Student: What is the target, and where is its site?

Tutor: It is a GNAT-family acetyltransferase from Hyphomicrobiales, possibly just one domain. The site spans helices and loops, mixing aromatic and aliphatic side chains with polar groups and glycine-rich backbone. All structures and outcomes here are computed, not measured.

Student: The target sequence is: MPELRPINAAFDRWDDLLELILQSFAYMDPIIDPPSSAKRLTAPLLKDKAAQELGFVVTDGGKLLGCMFCKPEPDSLYIGKFAVHPQAQGRGIGRQLLMAAEEEARSRGLGNLRLETRIELTGNHRRFAGWGFVRTAEKSHPGFERITFIEMRKRLDG

The starting binder, a nanobody, is: QVQLVESGGGLVQAGGSLRLSCTASGRTISKFIMAWFRQAPGKERDRVSAINDDGAYTWYHDSVKGRFTISRDNAKNTVYLQMNSLKPEDTAVYYCAAWAYDDADIFGGPVYWGQGTQVTVSS

Predicted complex (target, then binder):
């Protein structure tokens, strides 16, 4: 059964975690502009990120199936590197990660979840909307006149 | 499971046009990012063009911009590549690729590849 756990000081599978993230984000590569920042990620950088943010992994039988990194903000918990292994789709892992982010936000008294996703990935927009997120901003990377990504937020009651 | 079948390849003189089709079976492509790749002899597979799931966003390699147009017809489960002003350097096997979104988890599923269709542009 898939188990969700926080990344702690004993975690040492940085190369496996990097591979999970890169494989999970590969579907974006054909269509997004600019390219994903994940392509510049390395195992040392990922370890540094986990030291500064709240990392979570999902495993089953020793295999890494999903992850996310959460960062508290004044009124929201930001969710980044939200990844599910391509071969583990359809098992509810994304929802499991989302529920953990909601619990973490509530435990910290934060009223919202916040994420950013590329404008080209319209399937993701619909799925996050189905999970209760709404589009709250449209933004551009430096050097772009067009919108390149959006902010989506989910308000947490209670 | 998704199967992708390309068609429309062939031999054409420089300056000519071809339209490639990629028809999917097994699942509707309305939830897929679709792309065309090509591989010339002795070279690696290069991305030619891509289109997002609803067709609102496209991408083209600089070498084909202005000459090639990608489009999709989700009702026919088909993606197209209109190739105009063809050059001998466009000679390659062209492959259709698809990246699925899964309903339960929205972050990309496995990639599926077609078998390829040969395009040969003679001078």
């Amino acid at each position: 059964m898939p188990e969700l756990r926080p990344i702690n000081a004993a975690f040492d599978r940085w190369d496996d975690l990097l591979e999970l993230i890169l494989q999970s984000f590969a579907y974006m590569d054909p269509i997004i502009d600019p390219p994903s920042s994940a392509k510049r990620l390395t195992a040392p950088l990922l370890k540094d990120k986990a030291a500064q943010e709240l990392g979570f992994v999902v495993t089953d039988g020793g295999k890494l199936l999903g992850c996310m990194f959460c960062k508290p903000e004044p009124d929201s918990l930001y969710i980044g590197k939200f990844a599910v292994h391509p071969q583990a789709q359809g098992r509810g892992i994304g929802r499991q990660l989302l529920m953990a982010a909601e619990e973490e936000a509530r435990s910290r008294g934060l009223g919202n979840l916040r994420l950013e996703t590329r404008i080209e990935l319209t399937g993701n927009h619909r799925r996050f909307a189905g999970w209760g997120f709404v589009r709250t901003a449209e933004k551009s990377h430096p050097g772009f006149e067009r919108i390149t990504f959006i902010e989506m937020r989910k308000r947490l009651d209670g | 499971q998704v199967q992708l079948v390309e068609s429309g390849g062939g031999l054409v003189q420089a300056g000519g046009s071809l339209r490639l089709s990629c028809t999917a079976s097994g699942r509707t492509i309305s939830k897929f990012i679709m792309a065309w790749f090509r591989q010339a002899p002795g070279k690696e597979r290069d991305r030619v063009s891509a289109i997002n799931d609803d067709g609102a966003y496209t991408w083209y390699h600089d070498s084909v911009k202005g000459r090639f147009t990608i489009s999709r017809d989700n009702a026919k489960n088909t993606v197209y590549l209109q190739m105009n002003s063809l050059k001998p350097e466009d000679t390659a096997v062209y492959y259709c690729a698809a990246w699925a979104y899964d309903d339960a988890d929205i972050f990309g599923g496995p990639v599926y590849w077609g078998q390829g269709t040969q395009v040969t542009v003679s001078s």

Numbering runs sequentially along each chain, without an antibody scheme. Each round edits the incumbent, the best design so far. Briefly, how does Y57->L change predicted binding?

Tutor: It erodes it severely. The binder's Y57, in CDR2, rests against target I119 and E120, whereas the leucine variant cannot be placed reliably. Leucine is hydrophobic but lacks a broad, flat ring, which this surface may need.

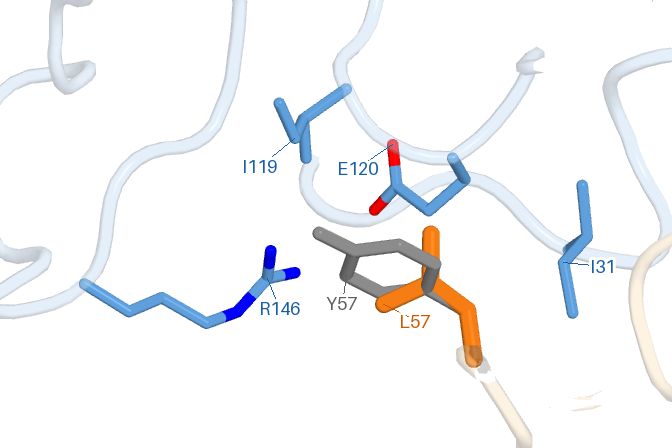
Y57->L laid onto the earlier pose near target I119 and E120, with the old side chain gray, the new one orange and target residues blue. These views use one predicted model apiece and draw its polar contacts as dashes; some don't hold up in repeat predictions, and the text doesn't count them.

Student: Would I33->V + T58->D likely compromise the binder's hold?

Tutor: Yes, the predicted hold is far weaker. I33 in CDR1 nestles against target Y27, P30 and I31, while T58 in CDR2 only grazes target I31. The variant has no dependable pose. Shortening a hydrophobic contact or adding a charge could each hurt, and this round cannot separate them.

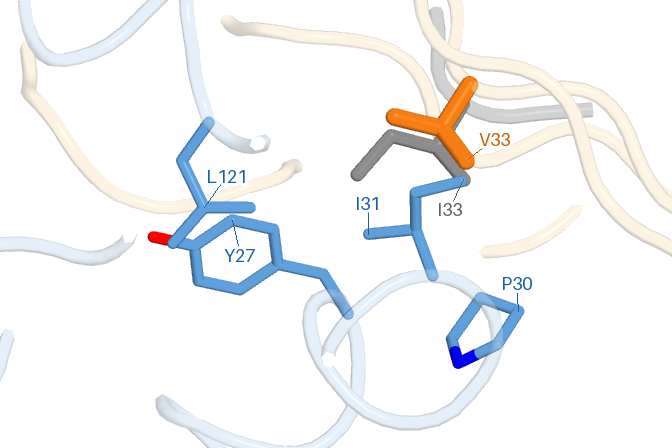
I33->V beside target Y27, P30, I31 and L121.

Student: Is binding better after D53->H, or not?

Tutor: Not. It is predicted to be much worse. D53 in CDR2 hydrogen-bonds to target T122 and the G123 backbone, and forms a salt bridge with R126. With histidine, the placement becomes uncertain. A bulkier, mostly neutral ring probably cannot replace a carboxylate facing an arginine.

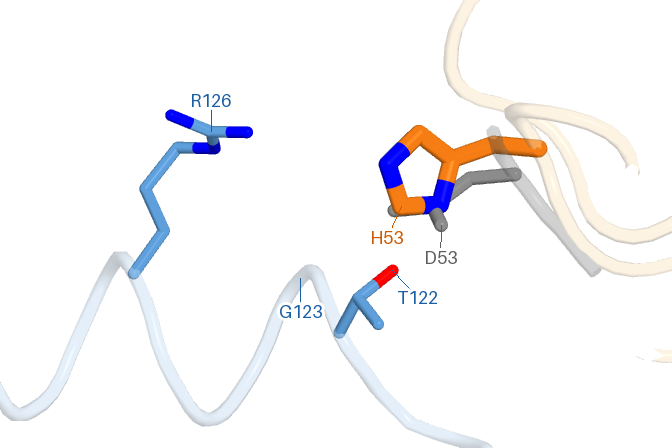
D53->H beside target T122, G123 and R126.

Student: Good or bad for binding: D103->G?

Tutor: Good, by prediction, so this becomes the incumbent. D103 in CDR3 only brushes target R127, whereas G103 hydrogen-bonds to it through the backbone. Glycine's flexibility may let the loop turn toward the arginine, which the aspartate scarcely used despite its opposite charge.

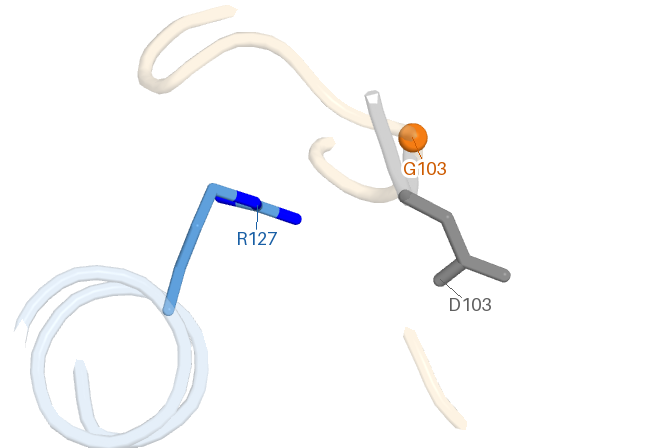
D103->G beside target R127.

Student: Does I33->L make the binder stick better?

Tutor: No, predicted binding is worse. In the incumbent, binder I33 touches target Y27 and I31; leucine touches P30 and I31 instead. The two side chains are the same size but branch differently, so shape seems to matter beyond hydrophobicity.

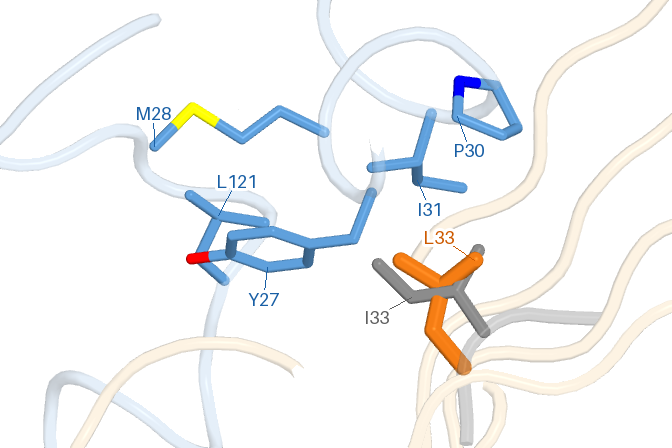
I33->L among target Y27, M28, P30, I31 and L121.

Student: Label A50->V as gain, loss or neutral for binding.

Tutor: A large predicted loss. A50 in CDR2 sits against target P30, and with valine no trustworthy pose emerges. There may be room for only a methyl group beside that proline.

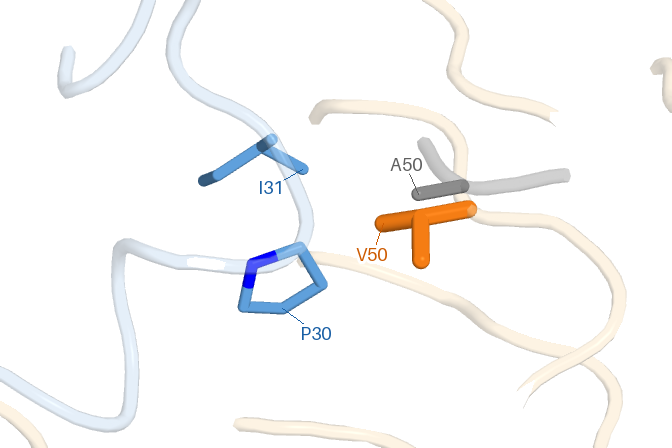
A50->V beside target P30 and I31.

Student: What does W99->S do to binding?

Tutor: It sharply erodes predicted binding. W99 in CDR3 covers target Y27 and P30. Serine still touches Y27 and hydrogen-bonds to its backbone, but loses P30. Binder W59 also picks up target D33. These additions apparently cannot repay the loss of a large ring's nonpolar surface.

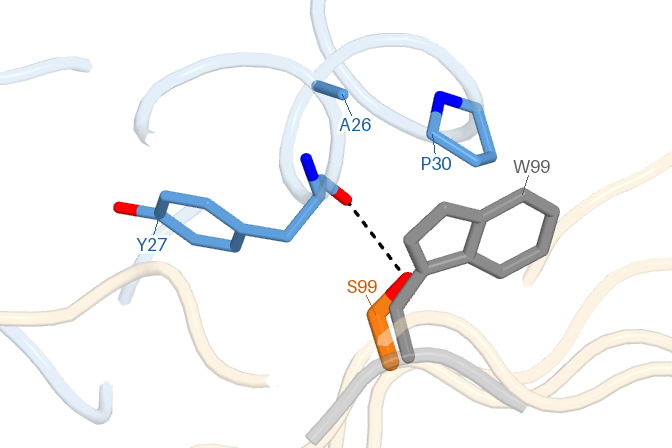
W99->S beside target A26, Y27 and P30.

Student: Would I106->G likely compromise the hold?

Tutor: Unlikely; the hold is predicted to tighten, and the edit joins D103->G in the incumbent. I106 in CDR3 lies against target F82, F128 and W131, while glycine only skims Q89 and R127. Those contacts don't explain the gain. Perhaps removing the side chain lets the surrounding loop settle more comfortably.

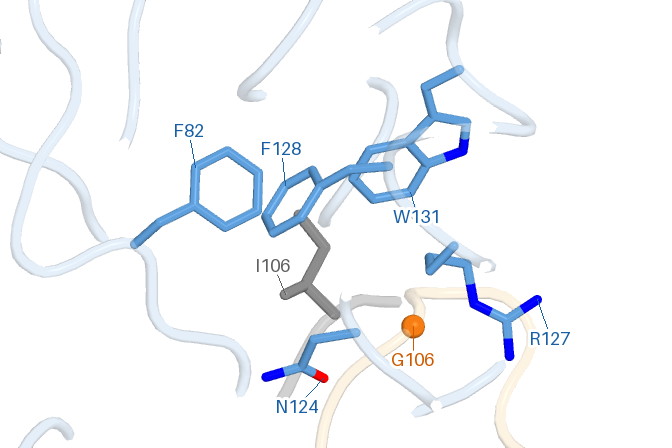
I106->G near target F82, R127, F128 and W131.

Student: After K31->N, is binding better or not?

Tutor: Not better; it is essentially unchanged in the prediction, so the incumbent stays. Binder residue 31, in CDR1, makes only glancing contact with target R126 as either lysine or asparagine. Removing a positive charge near an arginine might seem helpful, but they probably interact too little for it to matter.

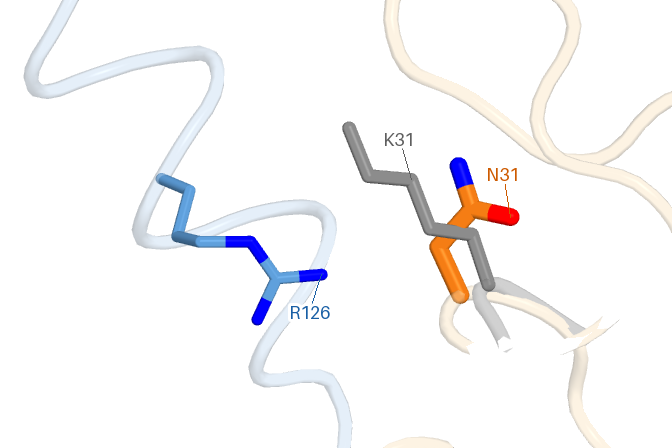
K31->N beside target R126.

Student: Is A100->G + A104->S good or bad for binding?

Tutor: Good, the prediction says, and both CDR3 edits are carried forward. Binder position 100 has no lasting target contact before or after. A104 lightly meets target G90, R127 and W131, and serine keeps only the faint G90 and R127 contacts. Binder D105 also stops leaning on target I93. None of this accounts for the gain, and neither edit can be credited alone.

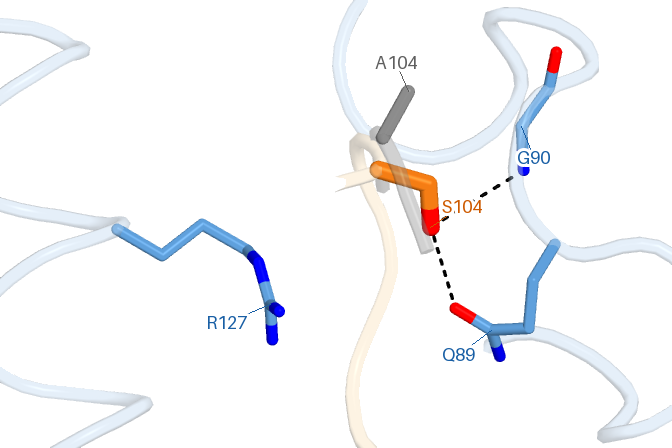
A104->S beside target Q89, G90 and R127.

Student: Does I33->V on its own make the binder stick better?

Tutor: No, it makes predicted binding far worse. Here binder I33 reaches target Y27, P30 and I31. Valine, a carbon shorter, loses Y27, although binder A50 gains contact with target I31. Together with the leucine result, this suggests that both isoleucine's length and its branching suit the patch. It could also explain the earlier paired result, without clearing T58->D.

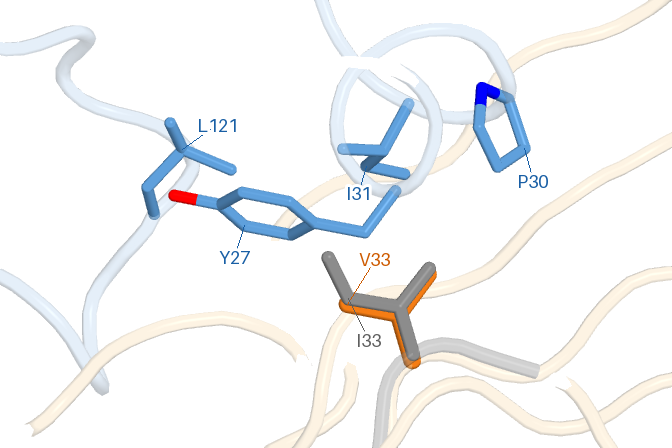
I33->V near target Y27, P30, I31 and L121.

Student: How would you label D53->Y + Y57->W: gain, loss or neutral?

Tutor: Loss, and a large one in the prediction. Binder D53 had its polar links to target T122, G123 and R126, and binder Y57 lay against I119 and E120. The variant finds no convincing placement. Losing the carboxylate is a plausible cause, given D53->H, so tryptophan's own effect remains unknown.

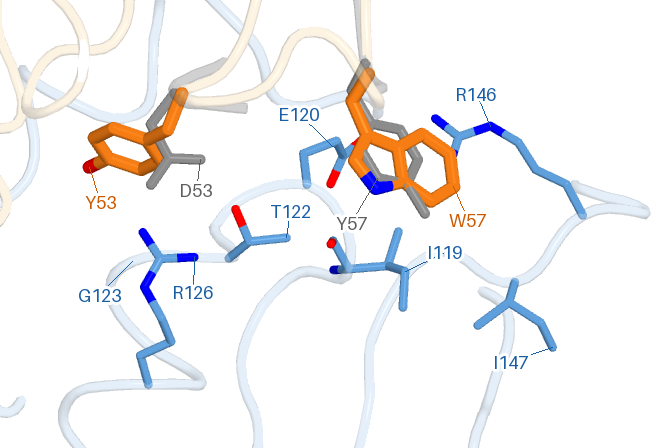
D53->Y + Y57->W near target I119, E120, T122, G123 and R126.

Student: Briefly, how does D105->Y change binding?

Tutor: Predicted binding erodes badly. D105 in CDR3 hydrogen-bonds to the backbone of target G90, G92 and I93, and its own backbone bonds to that of G94. Tyrosine touches G90 and G92 but makes none of those bonds. Glycine-rich loops often cradle anions with their backbone NH groups, which would suit a compact carboxylate far better than a ring.

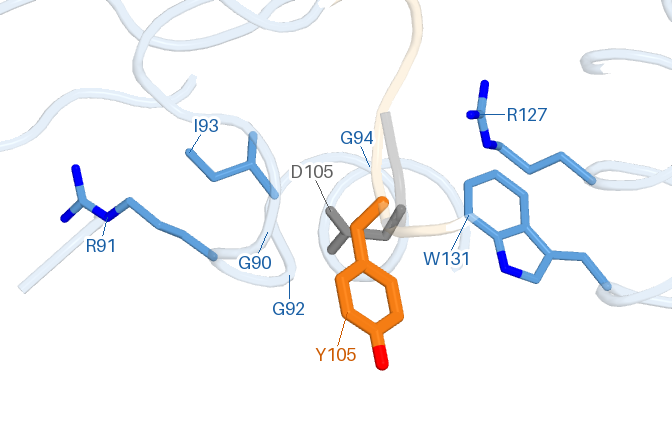
D105->Y beside the target stretch from G90 to G94.

Student: Is G106->V likely to compromise the hold?

Tutor: Yes, the modelled hold weakens greatly. Binder G106 now makes a backbone hydrogen bond to target R127. Valine trades that for side-chain contact with R127 and F128, and binder F107 loses target W131. Binder D105 still bonds to target G94, though no longer backbone to backbone. Both isoleucine and valine fare worse than glycine here, so a branched side chain probably crowds the loop.

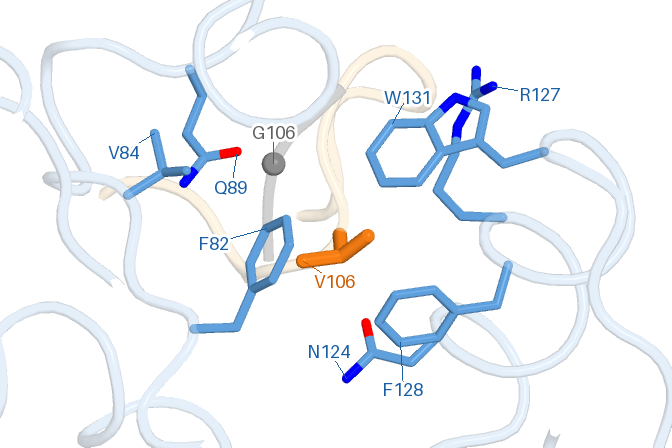
G106->V near target F82, R127, F128 and W131.

Student: And is binding better after Y57->F, or not?

Tutor: Better, yes, as predicted, and the edit is kept. The binder's phenylalanine preserves tyrosine's contacts with target I119 and E120 and adds I31. Dropping the hydroxyl may let the ring sit more snugly among nonpolar groups. Leucine's poor showing fits the idea that the ring itself matters.

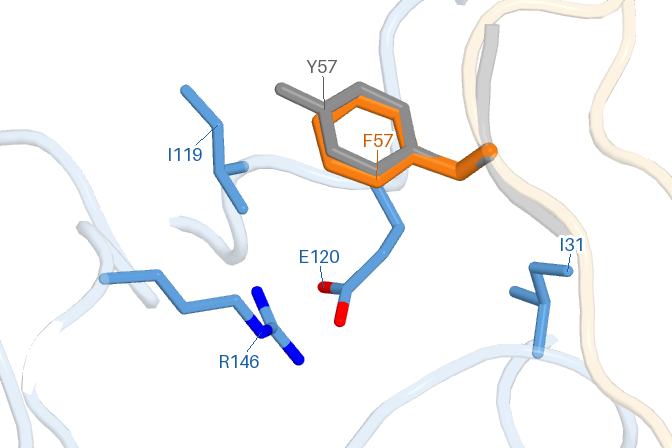
Y57->F near target I31, I119, E120 and R146.

Student: Which design is best overall?

Tutor: The one carrying Y57->F + A100->G + D103->G + A104->S + I106->G. It is predicted to bind far better than the start, with a confidently modelled interface.

Its sequence is: QVQLVESGGGLVQAGGSLRLSCTASGRTISKFIMAWFRQAPGKERDRVSAINDDGAFTWYHDSVKGRFTISRDNAKNTVYLQMNSLKPEDTAVYYCAAWGYDGSDGFGGPVYWGQGTQVTVSS

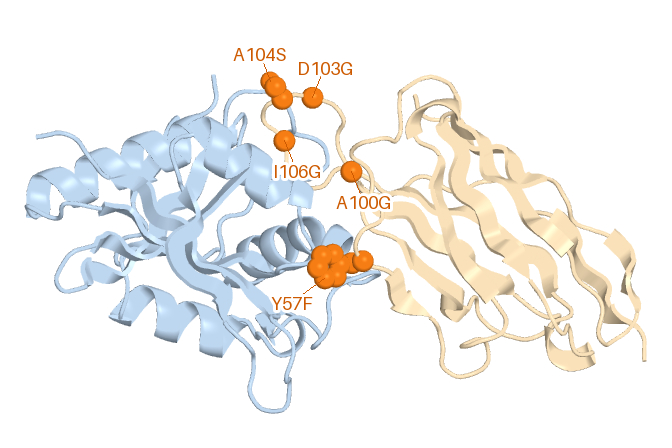
The whole final complex, with the target pale blue, the binder pale orange and side chains that differ from the start as orange spheres.

Student: So what does this target want from a binder?

Tutor: Around target Y27, P30 and I31, the predictions favor closely fitted nonpolar side chains: isoleucine at binder position 33, a small alanine at 50 and a broad tryptophan at 99. They favor phenylalanine at 57, bridging target I31, I119 and E120. They also favor keeping binder D53, facing target T122 and R126, and binder D105, against the backbone of target G90 and G92.

In CDR3, glycines at 103 and 106 are preferred, with G100 and S104 supported only as a pair. Backbone groups of binder S104 and G106 bond to target R127, while binder F107 lies against target F82, F128 and W131. F107 and framework R47, which bonds to the backbone of target D29 and P30, belong to the modelled interface but are untested.

The predictions argue against replacing either aspartate with a ring, shortening or rebranching binder I33, enlarging A50, swapping W99 for a small polar residue, putting leucine at 57, or giving 106 a branched side chain.